# Mutating a nanobody against a SiaC family protein

The target is a SiaC family regulatory phosphoprotein domain-containing protein from Bacteroidota.

Target sequence: MNNLEISESITTPAISFNASTGRLFVNGKSIPENVFDFYTPILTWIDEYTSNPPPQTTLELKLEYFNTSSSKRIFDIMKRMEKIAVNELSKVTIIWYYEEDDEDIYFAGNDYKAIMNPKVDFRMVEIDG

Starting nanobody, numbered sequentially rather than by an antibody scheme: EVQLVESGGGLVQPGGSLRLSCAASGFSLSTSSMHWVRQAPGKGLEWIGRINLEGILKYAPSLKSLVTISRDNSKNTLYLQMNSLRAEDTATYYCVRRRKIGRGRYEDHWGQGTTVTVSS

This is the structural model for those sequences.
């Protein structure tokens, strides 16, 4: 299957998903005008990916800011990762990046971590701002 | 209301040790990034180190072997242990809660400071 590449905009994150390596990267701000239009093709790609994933999957989430509607779609992506981990189709790592002193991003990631199945290796990683 | 109150300063002999405390109220230290900063007389501010949101420590390279930061979440208190004190460690010591509120924007809360004097 083809990789998914979407360039960052003022309101949407960059998407860099590599199907063969299992390296999935989301980076930037997520405040799209139409959350459905932005995330539907991403979730469609993820659904195809999860039907036959590589042995290892790493989802990296480096979000400067995201709104409530994006929060739901980000969670939908994570649930698909959780599914392939629980079904032992792929070894899943989720890396949630937060800048030093950024409580809002930190606690958002920590909330996701708290509800993820333990088969997902959910890591909180501090980065320089 | 966020408050930070430093204590434990005073006069100490060269080569001595001292533990400073920072009592916090109005927020939880267990979910905050906390810093120690000092200012020697007539000098600028010098960053000493911090404990981050995950509890991970980082120190100024020149002070790494001389200081230790810890916290007691049950007392909501931050500590700075200082060893092998020298005259150059004479300063007012502050704990600081720093919170990012936007790109390049921070909200800082400072204590009033506690003064350490290293003199024979």
């Amino acid at each position: 299957m083809n990789n998914l590449e979407i360039s960052e905009s003022i309101t949407t994150p960059a998407i860099s998903f590599n199907a063969s390596t299992g390296r999935l990267f989301v980076n930037g701000k997520s405040i799209p005008e139409n959350v459905f239009d932005f995330y539907t093709p991403i979730l469609t790609w993820i659904d195809e990916y999860t039907s036959n994933p590589p042995p290892q999957t790493t989802l990296e989430l480096k979000l400067e800011y995201f709104n409530t509607s994006s929060s739901k779609r980000i969670f939908d992506i994570m649930k698909r990762m959780e599914k392939i981990a629980v079904n032992e189709l792929s070894k899943v790592t989720i890396i949630w990046y937060y800048e030093e002193d950024d409580e809002d991003i930190y606690f958002a990631g920590n909330d996701y971590k708290a509800i993820m199945n333990p088969k997902v290796d959910f890591r909180m990683v501090e980065i320089d701002g | 209301e966020v408050q930070l109150v430093e204590s434990g300063g005073g006069l100490v002999q060269p080569g001595g040790s001292l533990r400073l405390s920072c009592a916090a109220s109005g927020f939880s230290l267990s979910t905050s990034s906390m810093h120690w900063v000092r200012q020697a007389p007539g000098k600028g501010l010098e960053w000493i180190g911090r404990i981050n949101l995950e509890g991970i420590l980082k120190y100024a390279p020149s002070l790494k072997s001389l200081v230790t930061i810890s916290r007691d979440n049950s007392k909501n208190t931050l500590y700075l242990q200082m060893n092998s004190l020298r005259a150059e460690d004479t300063a007012t010591y502050y704990c600081v809660r720093r919170r990012k509120i936007g790109r390049g924007r921070y909200e800082d809360h400072w204590g009033q400071g506690t003064t350490v004097t290293v003199s024979s």

Every structure and binding outcome here is a computed prediction, and none has been measured.

## 1. Arg98Ile and Lys100Val

Do Arg98Ile and Lys100Val, in the binder's CDR3 loop, hurt binding? Yes, predicted binding falls, so the starting design remains the parent, our best so far. Arg98 rests against target Asp101, while Lys100 forms a salt bridge with target Glu99. The variant cannot be placed confidently. Removing two positive charges beside acidic residues probably costs attraction, though we cannot apportion the blame.

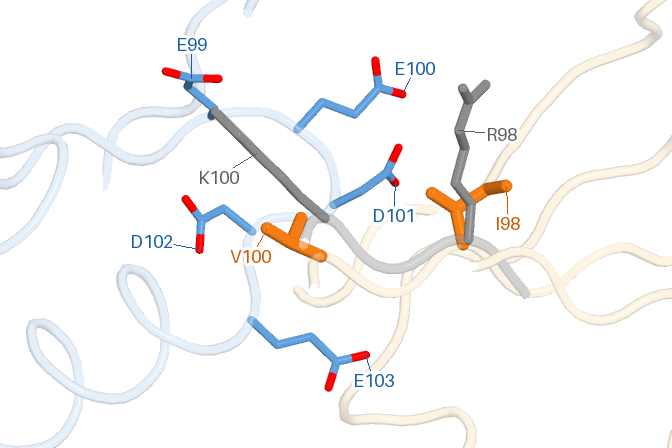
Arg98Ile and Lys100Val overlaid on the parent's pose near target Glu99 to Glu103, with old side chains gray, new ones orange and target residues blue. Throughout, dashed lines are the polar contacts of just the one model drawn; the text follows the consensus of the predictions, so the two can differ.

## 2. Arg50His

What verdict describes the effect of Arg50His in CDR2? Decline, the model predicts. The parent's Arg50 forms salt bridges with target Glu100 and Glu126, whereas histidine yields no reliable pose. Shorter and mostly uncharged, it probably cannot hold both acids.

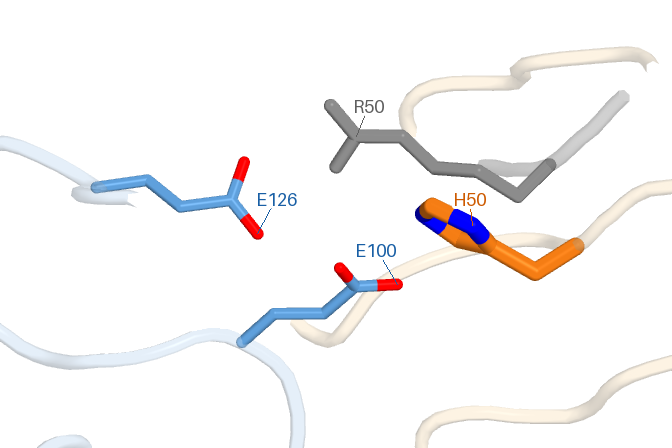
Arg50His beside target Glu100 and Glu126.

## 3. Glu54Asp

The verdict on Glu54Asp in CDR2? Detrimental to predicted binding. Glu54 lies against target Tyr98 and Tyr106, hydrogen bonding to the latter. The variant's placement is uncertain, but aspartate keeps the charge while losing a methylene, which suggests that reach matters.

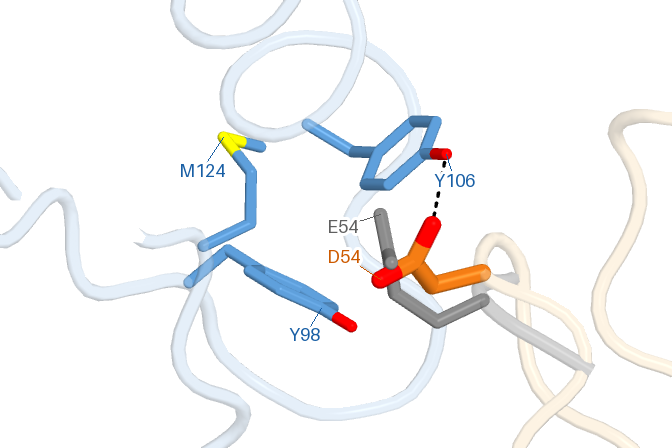
Glu54Asp with target Tyr98, Tyr106 and Met124.

## 4. Lys100Asn

How does the Lys100Asn variant bind compared with the parent? More weakly, by prediction, and without a dependable pose. Besides pairing with target Glu99, Lys100 touches target Asp102 and makes a backbone-to-backbone hydrogen bond with target Asp101. Asparagine could keep that backbone bond, so the likelier loss is lysine's charge and length.

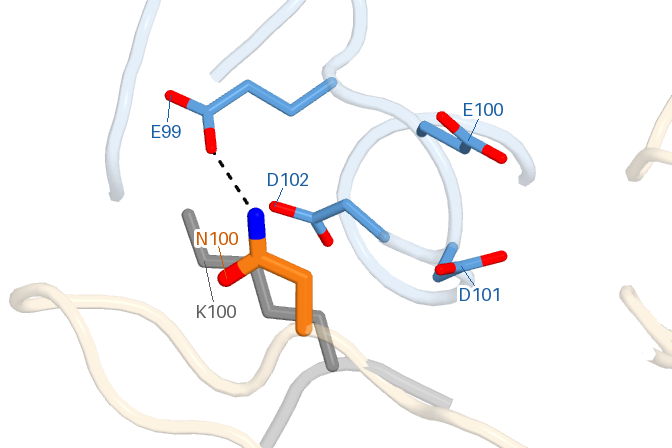
Lys100Asn alongside target Glu99 to Asp102.

## 5. Ser32Thr and Arg50Trp

Is binding tighter, looser or the same with Ser32Thr and Arg50Trp? Looser, as modelled. In the parent, CDR1's Ser32 only grazes target Glu103, while Arg50 holds two glutamates. The neutral, bulky tryptophan is the natural suspect, but paired mutations and an uncertain pose leave that unproven.

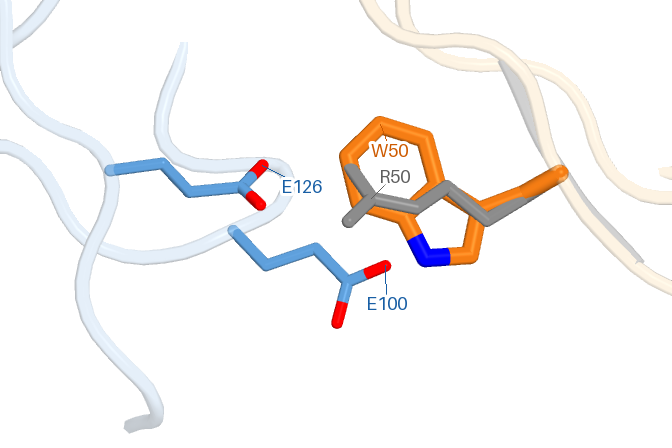
Arg50Trp overlaid on the parent's pose near target Glu100 and Glu126.

## 6. Thr31Ile

Does Thr31Ile in CDR1 hurt binding? Yes, the prediction worsens. Thr31 sits against target Phe107, and you might expect a greasier side chain to suit that ring. Yet no convincing pose emerges, and the contacts do not explain why.

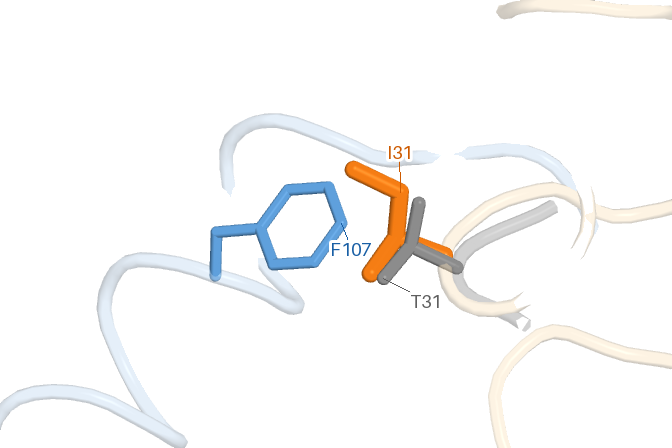
Thr31Ile next to target Phe107.

## 7. Arg97Pro

What follows from Arg97Pro in CDR3? Decline in computed binding, with the pose unresolved. Arg97 forms a salt bridge with target Glu103. Proline cannot supply that charge, and its ring may also distort the base of the loop.

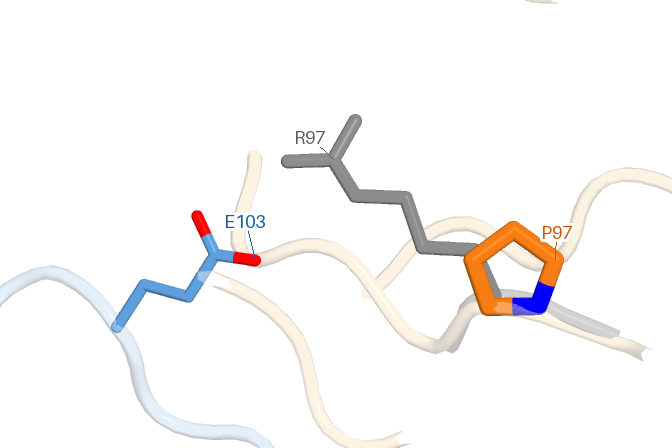
Arg97Pro overlaid on the parent's pose beside target Glu103.

## 8. Arg98Tyr and Arg99Ala

Your verdict on Arg98Tyr with Arg99Ala? Detrimental, according to the model. These CDR3 arginines lean on target Asp101 and Glu103 respectively, and the variant finds no settled position. Neither forms a salt bridge in this parent, but their charge plausibly complements the acidic patch.

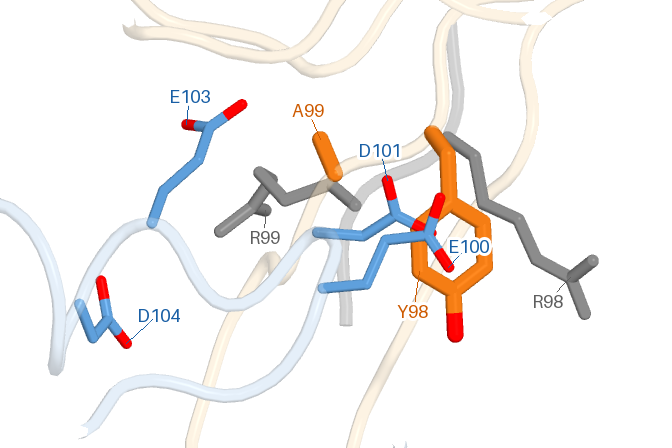
Arg98Tyr and Arg99Ala overlaid on the parent's pose near target Glu100, Asp101, Glu103 and Asp104.

## 9. Glu54Met

How does Glu54Met compare with the parent? It is predicted to bind more weakly, and its placement is unreliable. Methionine offers length but is a poor substitute in the hydrogen bond to target Tyr106. Taken with aspartate, it suggests this position needs both reach and a polar tip.

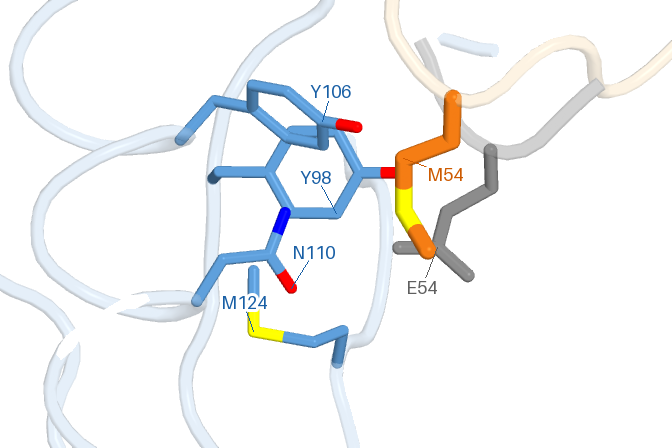
Glu54Met among target Tyr98, Tyr106, Asn110 and Met124.

## 10. Leu53Phe

Tighter, looser or the same with Leu53Phe in CDR2? Far tighter, by prediction, and this variant becomes the parent. Leucine contacts target Tyr98, Asp101, Glu103 and Tyr106; phenylalanine keeps the last three and exchanges Tyr98 for Asp102. Its broad ring probably fills the space between the acidic stretch and Tyr106 better.

The neighbors adjust too. Binder Glu54 moves its hydrogen bond from target Tyr106 to Tyr98 and stops packing against Tyr98, while binder Asn52 loses its packing against target Glu126.

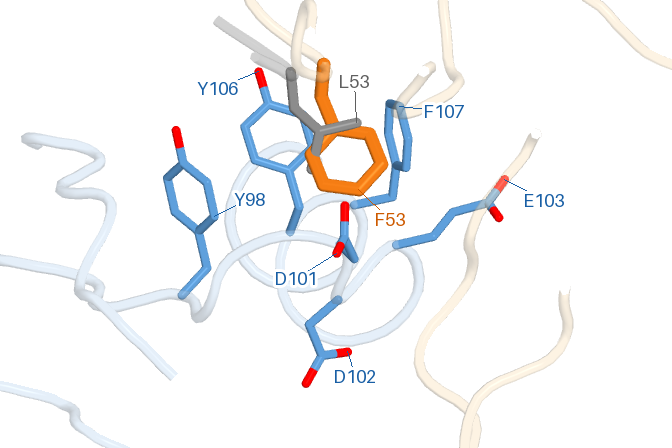
Leu53Phe amid target Tyr98, Asp101, Asp102, Glu103, Tyr106 and Phe107.

## 11. Thr31Gln and Glu54Val

Do Thr31Gln and Glu54Val hurt binding? Yes, predicted binding drops sharply, leaving no trustworthy pose. The parent's Thr31 meets target Phe107, and its Glu54 hydrogen bonds to target Tyr98 while touching Tyr106. Valine cannot make that bond, although glutamine may share responsibility.

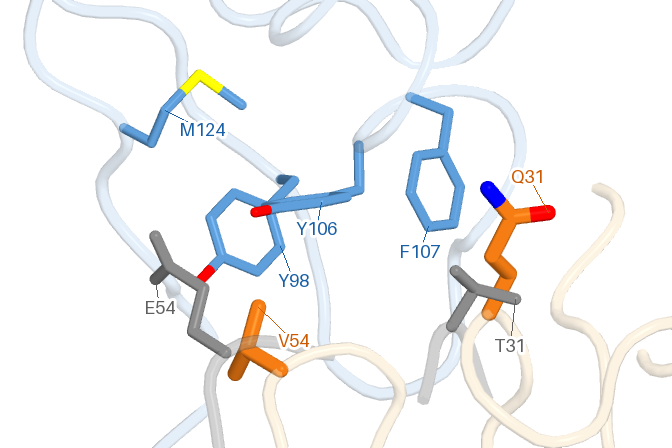
Thr31Gln and Glu54Val with target Tyr98, Tyr106 and Phe107.

## 12. His35Asn and Phe53Ser

Which word sums up His35Asn with Phe53Ser? Decline, and a steep one in the model. His35 in CDR1 hydrogen bonds to target Asp101, while Phe53 supplies broad packing. The new contacts are uncertain, but serine probably leaves a gap, and asparagine may fall short of the aspartate.

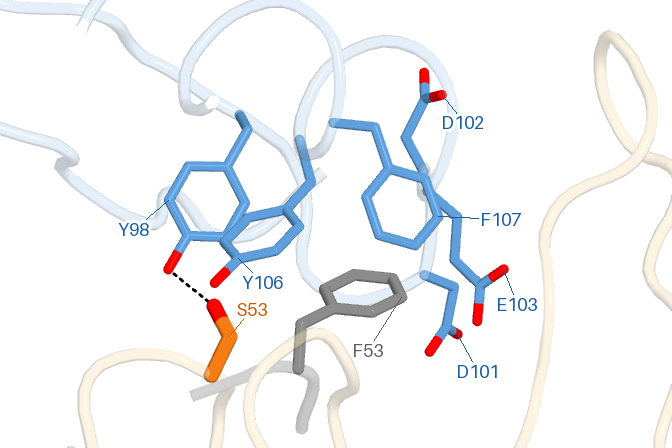
Phe53Ser amid target Tyr98, Asp101 to Glu103, Tyr106 and Phe107.

## 13. Thr31Arg

The verdict on Thr31Arg? Beneficial to predicted binding, so we carry it forward. Arginine lies against target Phe107 as threonine did, and binder Glu54 regains its hydrogen bond to target Tyr106. Unlike isoleucine, arginine brings flexibility and positive charge, which may suit this acidic target, though it makes no salt bridge here.

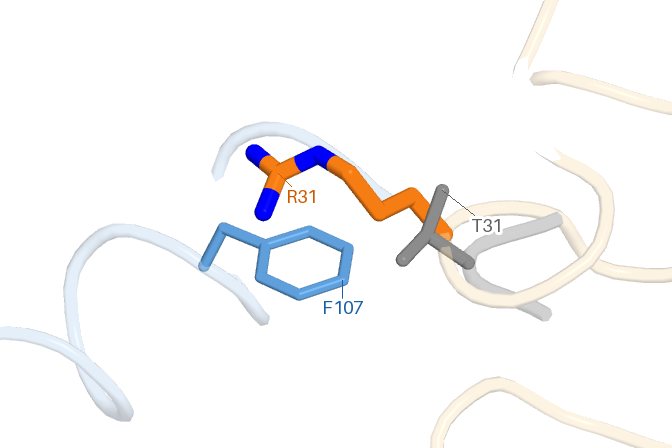
Thr31Arg next to target Phe107.

## 14. Ser32Ala and Ser33Gly

How does the variant with Ser32Ala and Ser33Gly bind? More tightly than the parent, the model predicts, and both CDR1 mutations stay. Position 32 still only brushes target Glu103. Glycine gives up Ser33's hydrogen bond and most of its contact with target Asp101.

Elsewhere, binder Lys100 gains packing against target Glu99, and binder Glu54 loses its bond to target Tyr98. Smaller residues may let the loops settle, but the contacts do not clearly explain the gain, and neither mutation is tested alone.

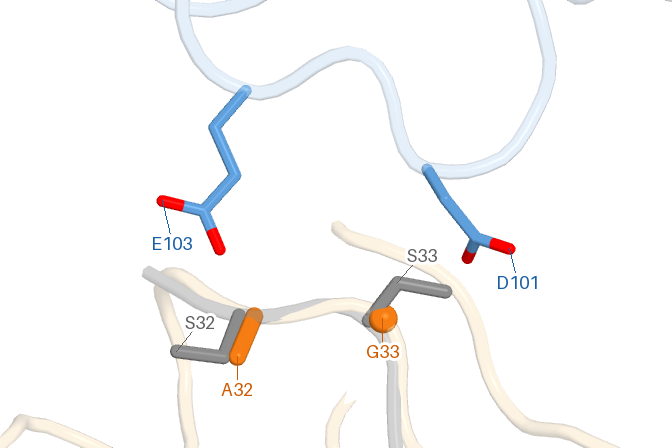
Ser32Ala and Ser33Gly near target Asp101 and Glu103.

## 15. Arg31Ala and Glu54Leu

Tighter, looser or the same with Arg31Ala and Glu54Leu? Much looser, as computed, with no secure placement. Alanine removes most of the side chain that meets target Phe107, and leucine cannot reproduce the hydrogen bond to target Tyr106. Either could matter.

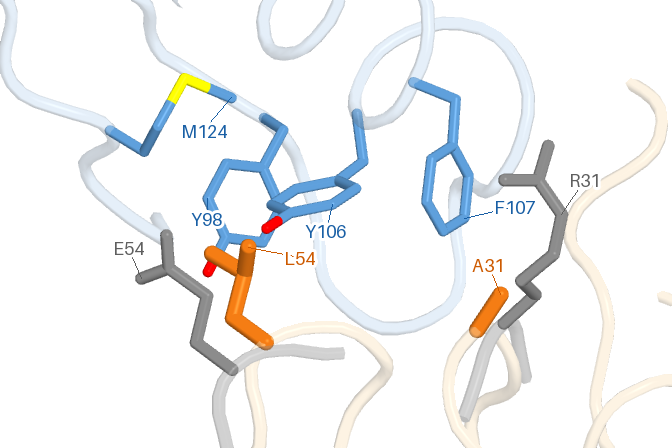
Arg31Ala and Glu54Leu overlaid on the parent's pose near target Tyr98, Tyr106 and Phe107.

## 16. Glu54Leu

Does Glu54Leu alone hurt binding? Yes, the predicted loss is large. Leucine still touches target Tyr106, but without the hydrogen bond. Binder His35 and Asn52 also lose hydrogen bonds to target Asp101 and Tyr98 respectively, and binder Arg50 loses its salt bridge to target Glu126. A new backbone hydrogen bond between binder Arg103 and target Glu64 does not compensate. Glu54 apparently helps align the wider interface.

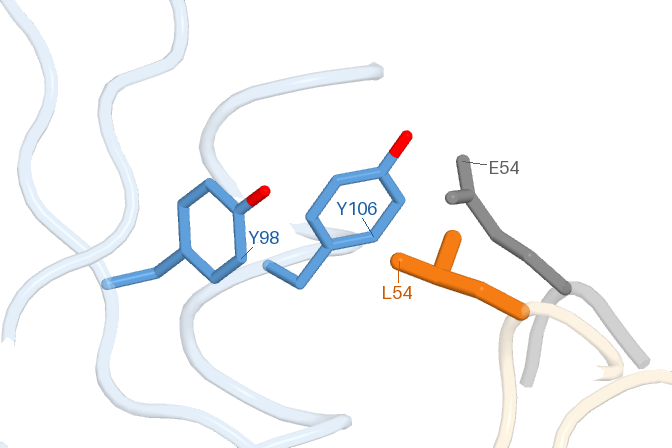
Glu54Leu near target Tyr98 and Tyr106, with the parent overlaid on the variant's pose.

## 17. Ser30Thr and Arg50Tyr

A verdict on Ser30Thr with Arg50Tyr? Decline, predicted to be large. Position 30 in CDR1 skims target Phe107 either way. Tyr50 rests on target Glu100 and hydrogen bonds to Glu126, replacing both salt bridges, and binder Lys100 loses its packing against target Glu99. Neutral contacts seem a poor exchange for charge pairing, though threonine's share is unknown.

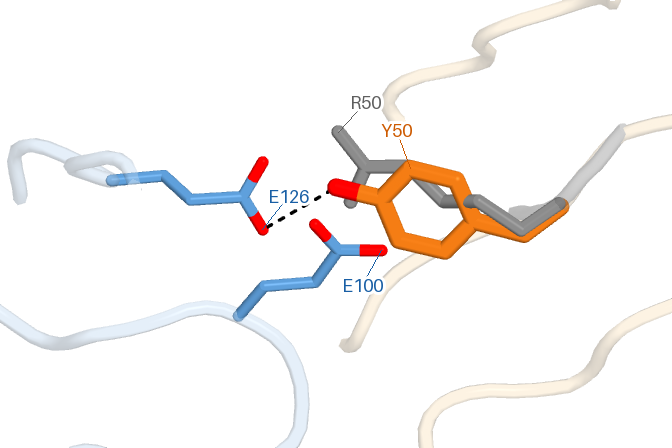
Arg50Tyr beside target Glu100 and Glu126.

## 18. His35Arg and Glu54Ile

Your verdict on His35Arg with Glu54Ile? Strongly detrimental in the prediction, and the pose is doubtful. Arginine might attract target Asp101, but may be too large for the spot where histidine bonds to it. Isoleucine cannot keep the hydrogen bond to target Tyr106, which could itself account for the drop.

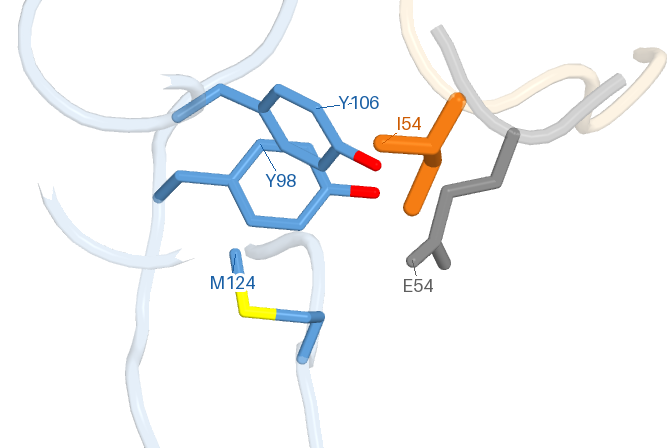
Glu54Ile overlaid on the parent's pose near target Tyr98, Tyr106 and Met124.

## What this target wants

The best design comes from step 14 and carries Thr31Arg, Ser32Ala, Ser33Gly and Leu53Phe. It has a confidently modelled interface and is predicted to bind far better than the start.

Final sequence: EVQLVESGGGLVQPGGSLRLSCAASGFSLSRAGMHWVRQAPGKGLEWIGRINFEGILKYAPSLKSLVTISRDNSKNTLYLQMNSLRAEDTATYYCVRRRKIGRGRYEDHWGQGTTVTVSS

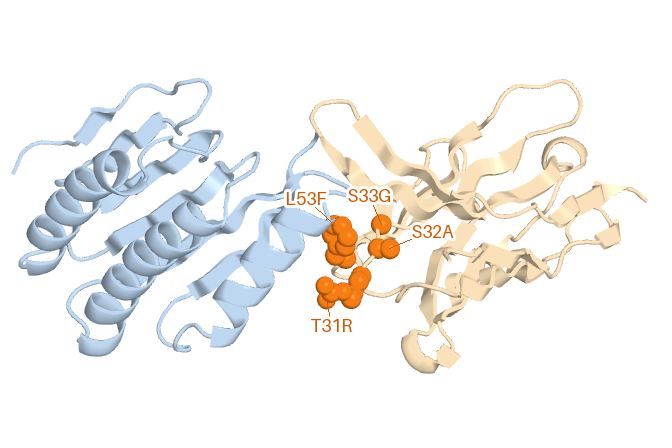
The final complex, with the target pale blue, the binder pale orange and the changed side chains as orange spheres.

The predictions favor long, positive side chains facing the target's acids. In the final design, binder Arg50 pairs with target Glu100 and Glu126, and binder Arg97, Arg99 and Lys100 engage target Glu103, Asp104 and Glu99 between them. Binder Lys58 and Arg103 add salt bridges to target Asp128 and Glu64.

They also favor an aromatic ring at binder position 53, where phenylalanine finally spans target Tyr98, Asp101 to Glu103, Tyr106 and Phe107. Beside it, position 54 does best with glutamate's reach and hydrogen bonding. In CDR1, the preferred arrangement is arginine at 31 against target Phe107, the small alanine and glycine pair at 32 and 33, and His35 retained against target Asp101.

What fares poorly in the predictions is removing positive charge from binder position 50 or CDR3, and making position 54 shorter or hydrophobic. An aromatic neighbor on the target is not enough reason to give up a polar side chain.